The target is a SET domain-containing protein.

Target sequence: MIEIKKSRYGRGIFATRTIQKGEMIHQAPVIVCPGDQYRKLKNTVLRNYYFNWGKNYDHVAIALGYGSLFNHSYSPNAMFENNLKEETVDFVALKTIKAGEEIFVNYNGDPDDKGPLWFDVW

Starting binder sequence: QSPEEKEKEKQAELKMIKKYIEGLIKIIKEKKTELAQTKAALASGKAAGASGEEIAELKNRIFRLPRMIANNEMNLKRARQDYADVAAQ

Backbone model:
């Protein structure tokens, strides 16, 4: 369904076939960091790859599989959702994605969230 | 790296964190305003006999906005911690 390919600024996730609106793209298992370990993580390369996690977003998690390789767009064709019960990040298509197209998510989680990202200010 | 270069890098980092904080404050305020407006629109739409589809869209937005606000508020809390940590170096 998906593959890693070279994108403009690194690696990205691309559809290998047509993906339908509402289809599950990927279910990425996560490592949930005990307590809020953000302060330890923020000084490593993982600062750019964590997910806010937990009922109140008060933990951080690291996604395995393809989960941390999706690139950001404020006009995404997919979204992710934290599945606290299964300890996964679930990626779902927001619209039909054609074979060969790159899959983008909004890093703020909600596809309509225009909140700034850390790298927007650098 | 000289002490002067370290201080310059520290001040540049503080400026960037502050810019990020200001962006978060702005978007949180905008989303809280939108939430209040959406709740009012739902109440008005029900009184005026809005379609079931219109009502469902408003309810979905009311569900999503608090989650966006909570996520942005956690990012803001952490950015403020980051600012304090850098300032204390």
């Amino acid at each position: 369904m998906i593959e890693i390919k070279k994108s403009r600024y690194g690696r990205g996730i691309f559809a290998t076939r047509t993906i339908q609106k509402g289809e599950m793209i990927h279910q990425a298992p996560v490592i949930v960091c005990p307590g809020d370990q953000y302060r330890k993580l923020k000084n490593t390369v993982l600062r750019n790859y964590y997910f806010n996690w937990g009922k109140n977003y008060d933990h951080v998690a690291i996604a395995l599989g393809y989960g941390s390789l999706f690139n950001h767009s404020y006009s995404p064709n997919a979204m992710f959702e934290n599945n606290l019960k299964e300890e996964t990040v679930d990626f779902v298509a927001l619209k039909t994605i054609k074979a060969g197209e790159e899959i983008f998510v909004n890093y703020n989680g909600d596809p309509d969230d225009k909140g700034p990202l850390w790298f927007d200010v650098w | 790296q000289s002490p002067e270069e370290k201080e310059k890098e520290k001040q540049a980092e503080l400026k960037m964190i502050k810019k990020y904080i200001e962006g978060l404050i702005k978007i949180i305020k905008e989303k809280k305003t939108e939430l209040a407006q959406t709740k009012a629109a739902l109440a008005s739409g029900k009184a005026a006999g809005a379609s079931g589809e219109e009502i469902a869209e408003l309810k979905n937005r009311i569900f999503r906005l608090p989650r966006m606000i909570a996520n942005n508020e956690m990012n803001l809390k952490r950015a403020r911690q980051d600012y304090a940590d850098v300032a204390a170096q």

All structures and outcomes here are computed, with each effect judged by a predicted interface score and none tested by experiment.

The first mutant carries Glu34Ala in helix 1 of the binder, and predicted affinity is essentially unchanged. Neither glutamate nor alanine makes lasting contact with the target, so removing the charge appears to matter little. The starting design remains the baseline.

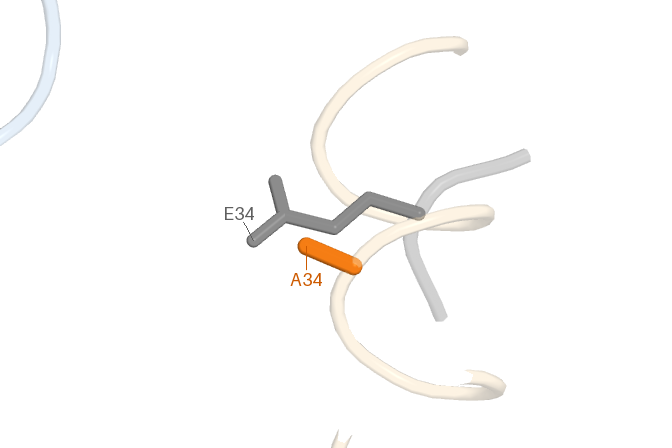
Glu34Ala, with the old side chain gray and the new one orange; target residues, blue in close-ups, are too distant to appear here. The close-ups each come from a single predicted structure, whose polar contacts are dashed; only those that persist from model to model count as bonds in the text.

Asn72His, in helix 2, is predicted to boost binding and becomes the baseline. Asparagine hydrogen-bonds to target Asp113, and histidine keeps that bond while also packing against the aspartate. The flat imidazole ring probably helps by covering more of this target loop without giving up the polar interaction.

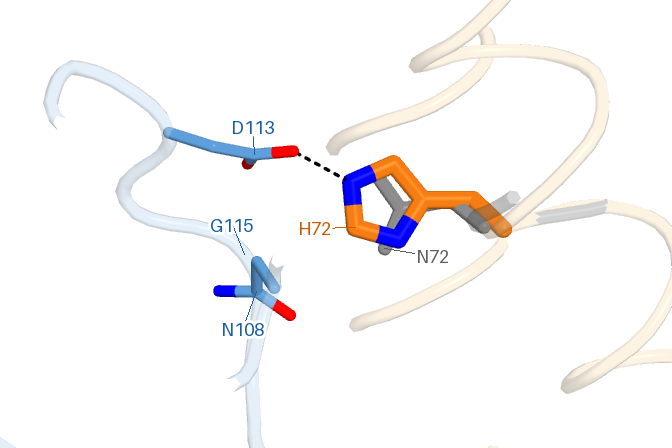
Asn72His beside target Asn108, Asp113 and Gly115.

Combining Ala70Phe, Arg78Phe and Gln81Trp in helix 2 leaves the score about level, and the baseline stands. Phe70 only grazes target Tyr57, against which alanine packed. Phe78 gives up arginine's hydrogen bonds and its salt bridge to target Asp36, resting on target Tyr38, Tyr50 and Val60. Trp81 lies against target Asp36, Tyr38 and Arg39, whereas glutamine hardly reached the surface. The added aromatic packing may simply offset the lost polar bonds.

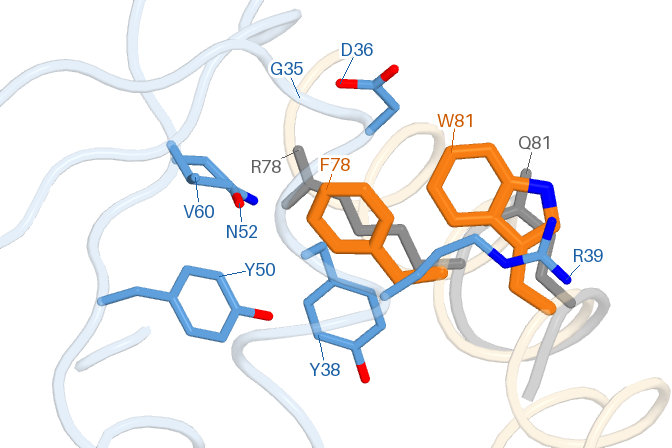
Arg78Phe and Gln81Trp with target Asp36, Tyr38, Arg39, Tyr50, Asn52 and Val60.

With Met16Lys and Glu34Ala in helix 1 and Arg61Tyr in helix 2, predicted affinity increases, and all three enter the baseline. Binder residue 16 shifts its packing from target Phe119 to Val121. Arg61 brushed target Asp110 and Asp112, while Tyr61, like Ala34, has no persistent partner. Glu34Ala was neutral alone, which points toward the other mutations, but the contacts do not explain the gain.

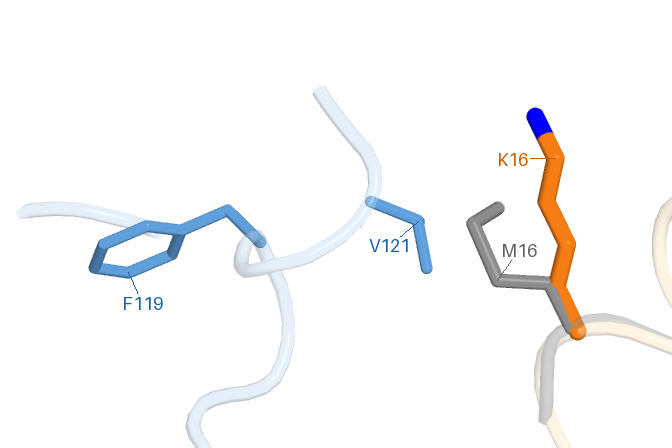
Met16Lys with target Phe119 and Val121.

The mutant pairing Gly23Phe in helix 1 with Arg64Tyr in helix 2 is far inferior by the score and is discarded. Arg64 formed salt bridges with target Asp110 and Asp112, whereas the neutral tyrosine hydrogen-bonds to target Glu81. Phe23 gains packing on target Gly115 and Pro116, but binder Ile17, Leu24 and Ile27 lose contacts. Either the lost charge pairing or crowding by the phenyl ring could be responsible.

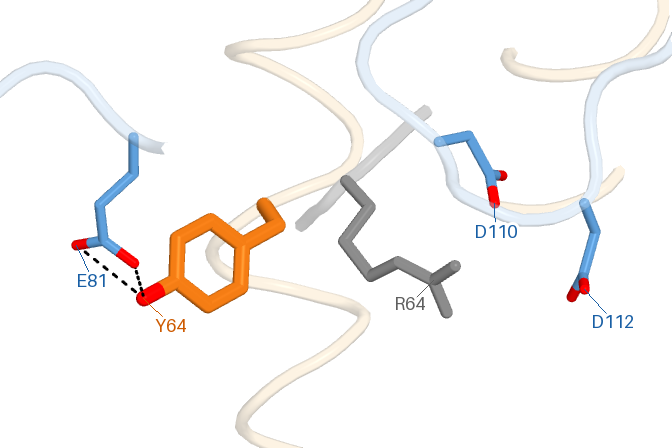
Arg64Tyr with target Glu81, Asp110 and Asp112.

Asn71Val and Arg78Lys, both in helix 2, have little effect on predicted binding and are not retained. Valine keeps the packing on target Tyr57 but cannot reproduce asparagine's hydrogen bond to target Asn52. Lysine preserves arginine's contacts with target Tyr38 and Asn52, though not its bond to the Tyr57 backbone. The missing hydrogen bonds seem dispensable in this setting.

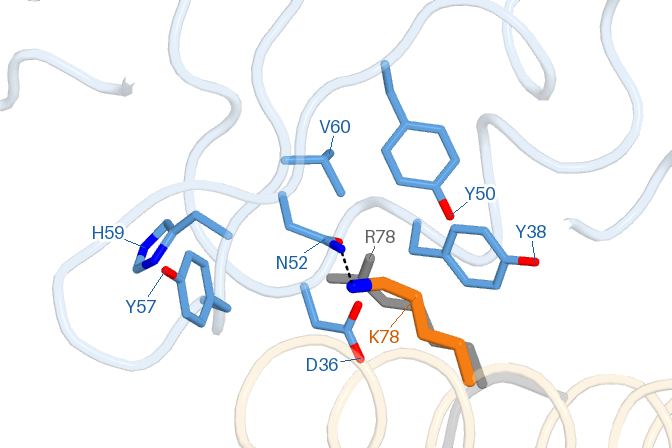
Arg78Lys among target residues including Tyr38, Asn52 and Tyr57.

When Lys16Met, His72Arg and Arg80Gln are introduced together, predicted affinity decreases sharply, so the baseline is kept. Met16 touches target Val121 and Trp122, and binder position 80 stays out of the interface. Arg72 forms a salt bridge with target Asp113 and hydrogen-bonds to Asn108 and the Pro116 backbone. However, binder Leu24 and Ile27 lose their hold on Pro116, and Ile17 leaves target Trp118. The long arginine may win its bonds by displacing helix 1, although its effect is not isolated here.

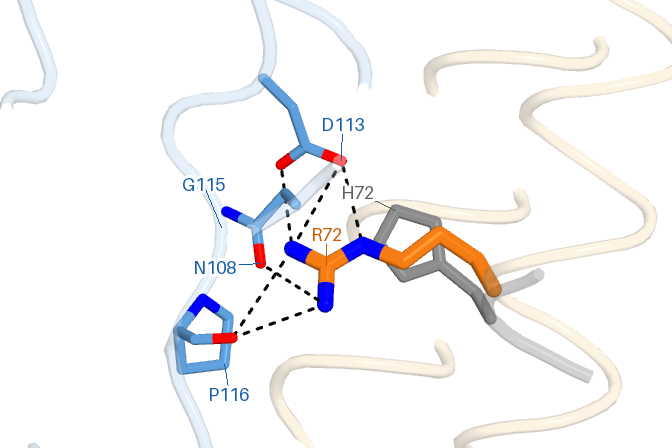
His72Arg with target Asn108, Asp113, Gly115 and Pro116.

Ile17Thr and Lys46Glu, in helix 1, score about the same as the baseline, which stays in place. The smaller threonine still packs against target Trp118, and binder Glu13 and Lys16 now touch that residue too, perhaps compensating for the reduced hydrophobic surface. Binder position 46 has no stable target contact with either charge.

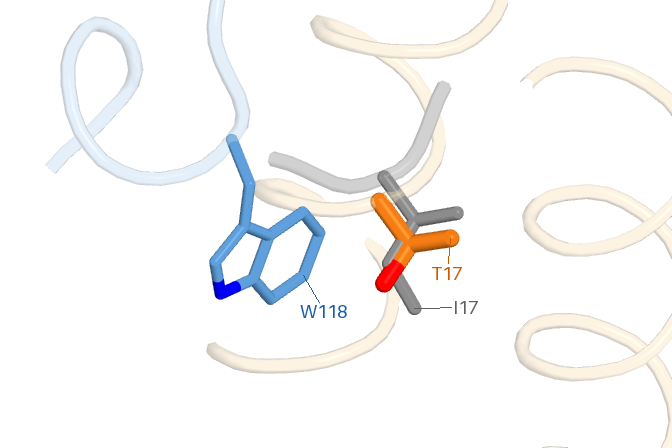
Ile17Thr next to target Trp118.

A mutant bearing Gln1Met, Lys31His and His72Asn shows no appreciable change in predicted affinity and is set aside. Binder residue 1 does not engage the target, and His31, like lysine, only skims target Asp113. Asn72 keeps the hydrogen bond to Asp113 but loses histidine's packing. New contacts from binder Ile27 to target Lys114 and from binder Asn71 to the target Asn108 backbone may compensate, or histidine's advantage may depend on its surroundings.

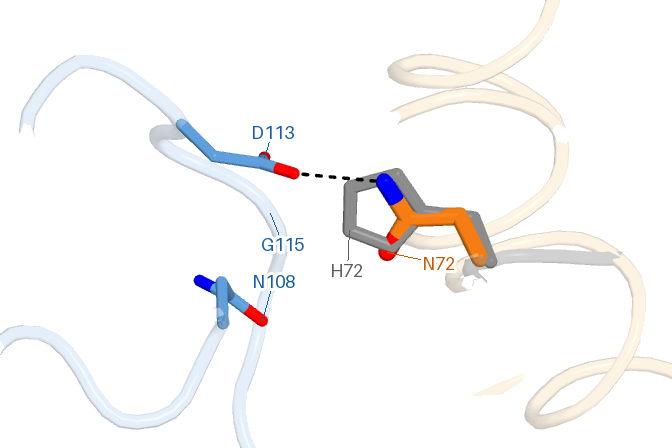
His72Asn beside target Asn108, Asp113 and Gly115.

Arg64Asn together with His72Arg is predicted to diminish binding greatly, and neither is adopted. The short, neutral Asn64 loses the salt bridges to target Asp110 and Asp112. Arg72 again bonds to target Asn108, Asp113 and the Pro116 backbone, and again binder Leu24 and Ile27 come away from Pro116. Both mutations plausibly contribute, and a new salt bridge from binder Lys31 to Asp110 does not rescue the mutant.

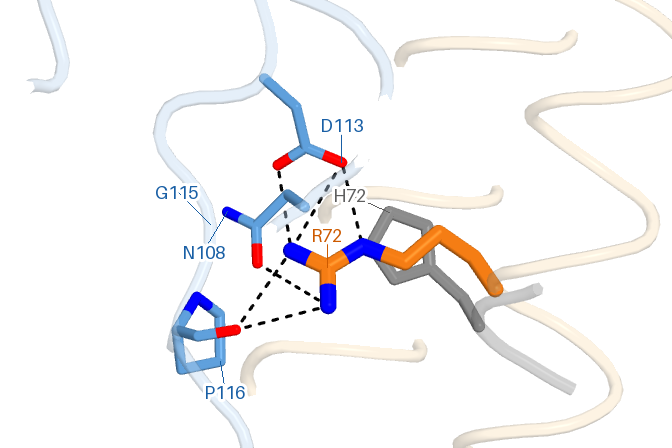
His72Arg and the nearby target residues Asn108, Asp113, Gly115 and Pro116.

Predicted affinity holds steady with Gln1Met, Lys16Arg and Ile27Ser, leaving the baseline as it is. Met1 has no lasting partner, and Arg16 rests on target Trp122 instead of Val121. Serine makes only glancing contact with target Gly115 and Pro116, where isoleucine packed, while binder His72 gains contact with Gly115. A large hydrophobic side chain therefore seems optional at binder position 27.

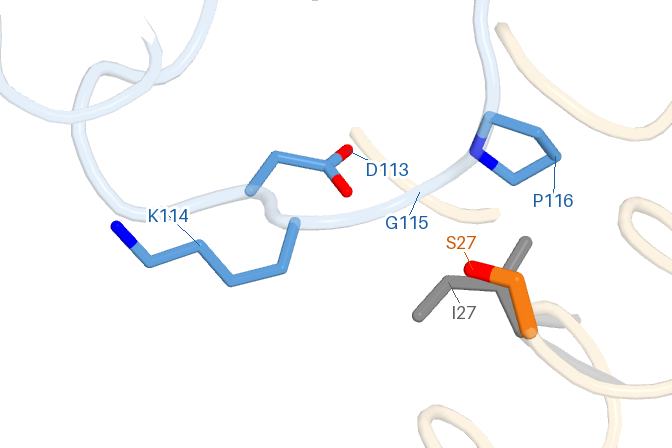
Ile27Ser with target Asp113, Lys114, Gly115 and Pro116.

The single helix 1 mutant Leu24Tyr is inferior by the score and is dropped. Tyrosine retains leucine's packing on target Pro116 and adds a hydrogen bond to the target Leu117 backbone. One helical turn away, however, binder Tyr20 loses its packing on Pro116 and Leu117 and bonds to target Asp120. The larger ring apparently pushes its neighbor aside, at a cost the new hydrogen bonds do not repay.

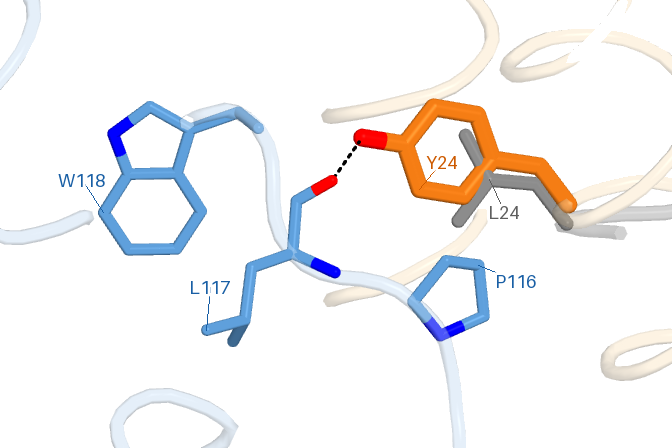
Leu24Tyr with target Pro116, Leu117 and Trp118.

Lys31Tyr in helix 1 and Lys77Leu in helix 2 give a mutant that is superior by the score, and both join the baseline. Lys31 scarcely reached target Asp112 and Asp113. Tyr31 packs against Asp113 and hydrogen-bonds to it and to the target Lys114 backbone, while binder His72 adds packing on target Gly115. A ring tipped with a hydroxyl suits a loop offering both a carboxylate and exposed backbone. Binder residue 77 has no stable target contact before or after, so Tyr31 is the likelier cause, though it is not tested alone.

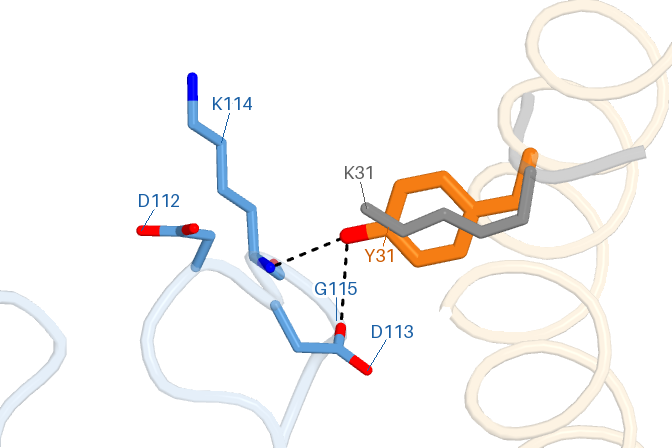
Lys31Tyr with target Asp112, Asp113, Lys114 and Gly115.

On introducing Lys19Asn, Tyr31Trp and Arg64Met, predicted affinity decreases steeply, and the baseline is retained. Asn19 loses lysine's contact with target Val121. Trp31 still lies against target Asp113 but lacks the hydroxyl and makes none of tyrosine's hydrogen bonds. The uncharged Met64 cannot form salt bridges with target Asp110 and Asp112. Each mutation removes an interaction, so the loss cannot be assigned to any one.

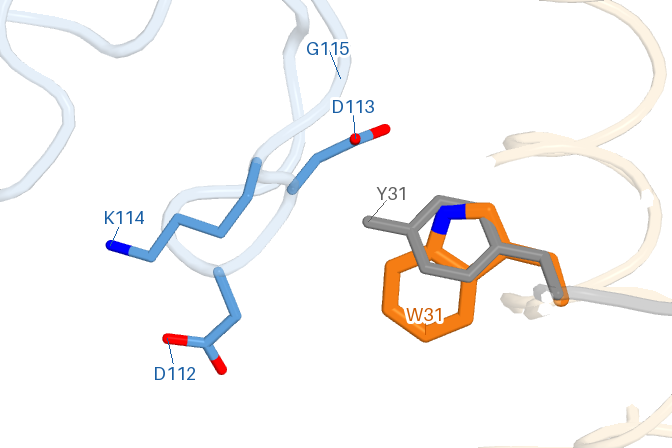
Tyr31Trp with target Asp112, Asp113, Lys114 and Gly115.

The combination of Tyr31Lys and His72Arg is predicted to diminish binding severely and is not carried forward. Lys31 replaces tyrosine's hydrogen bonds with salt bridges to target Asp110 and Asp113, while binder Arg64 loses its own bridge to Asp110. Arg72 once more reaches the backbone of target Pro116 as binder Leu24 and Ile27 lose their packing there. This recurrence alongside different mutations strengthens the inference that arginine is too long for the site.

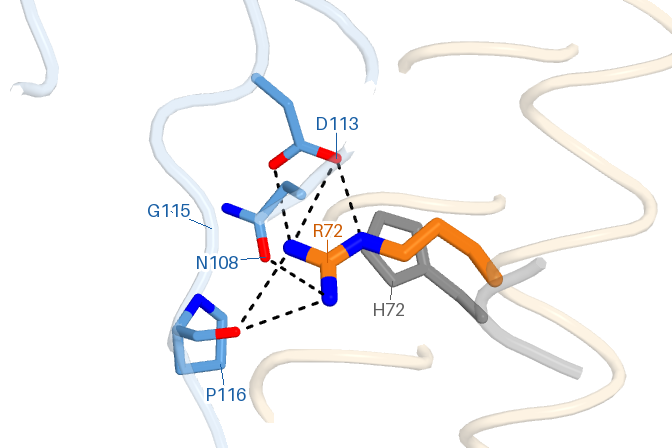
His72Arg shown against target Asn108, Asp113, Gly115 and Pro116.

Asn60Asp, Pro66Gly and Ala70Gln, all in helix 2, make no real difference to the score and are left out. Binder positions 60 and 66 do not engage the target in either form. Gln70 keeps alanine's contact with target Tyr57 and adds packing and a hydrogen bond to target Asn56. Such a bond may gain little if it merely replaces bonds to water.

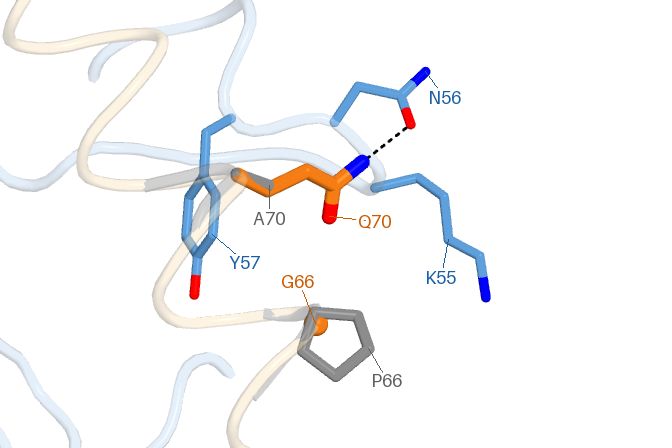
Ala70Gln and Pro66Gly with target Lys55, Asn56 and Tyr57.

With Ile17Tyr and Ala70Ile, predicted binding is about the same, and the baseline is unchanged. Tyr17 rests on target Trp118 as isoleucine did, and binder residue 70 moves its packing from target Tyr57 to Asn56. Elsewhere, binder Asp82 loses its salt bridge to target Arg47 but gains packing on Lys42. These exchanges appear roughly equivalent.

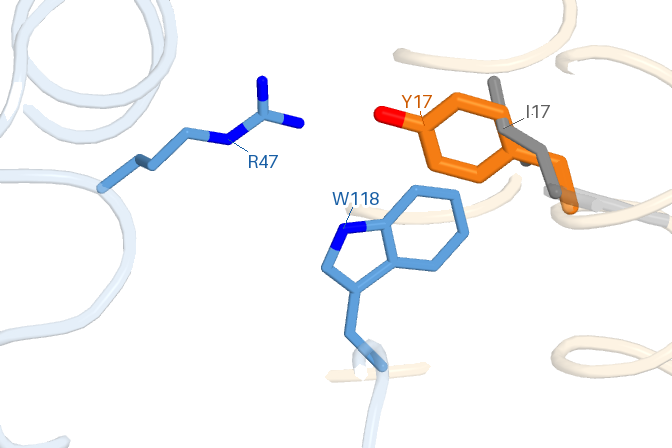
Ile17Tyr with target Arg47 and Trp118.

The best design overall carries Met16Lys, Lys31Tyr, Glu34Ala, Arg61Tyr, Asn72His and Lys77Leu. It is far superior to the starting design by the score, and its interface is predicted with confidence.

Final binder sequence: QSPEEKEKEKQAELKKIKKYIEGLIKIIKEYKTALAQTKAALASGKAAGASGEEIAELKNYIFRLPRMIANHEMNLLRARQDYADVAAQ

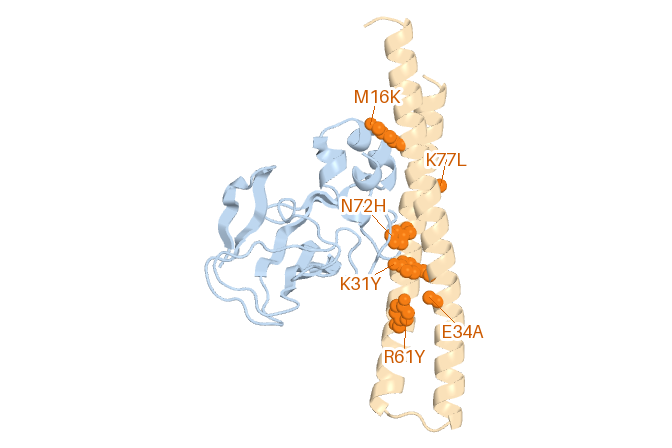
The final complex, with the target pale blue, the binder pale orange and the side chains that differ from the start as orange spheres.

The predictions favor a binder that meets the target's acidic loop, around Asp110 to Asp113, with both charge and close fit. They prefer arginine at binder position 64 for salt bridges, and rings that can pack and hydrogen-bond at once, tyrosine at 31 and histidine at 72. Only histidine's benefit is seen in isolation, and asparagine can serve there in another combination. Along the adjoining target stretch from Pro116 to Val121, they favor the nonpolar packing of binder Tyr20 and Leu24.

Helix 2 supplies the rest of the modelled interface. Binder Met68 lies on target Asp110 and Asp113, and Met74 on target Tyr57 and Asp58. Binder Asn71, Asn75 and Arg78 hydrogen-bond to target Asn52, while the acidic Asp82 and Asp85 pair with the target's basic patch of Arg39, Lys42 and Arg47. Of these binder positions, only 71 and 78 are varied, and like 17, 27 and 70 they accept other side chains without a clear gain in the combinations tried.

The predictions disfavor mutants that remove the positive charge at binder position 64, place arginine at 72 or enlarge Leu24 to tyrosine. On this target, a new hydrogen bond or salt bridge appears to be a poor trade when it loosens the packing of helix 1 around target Pro116.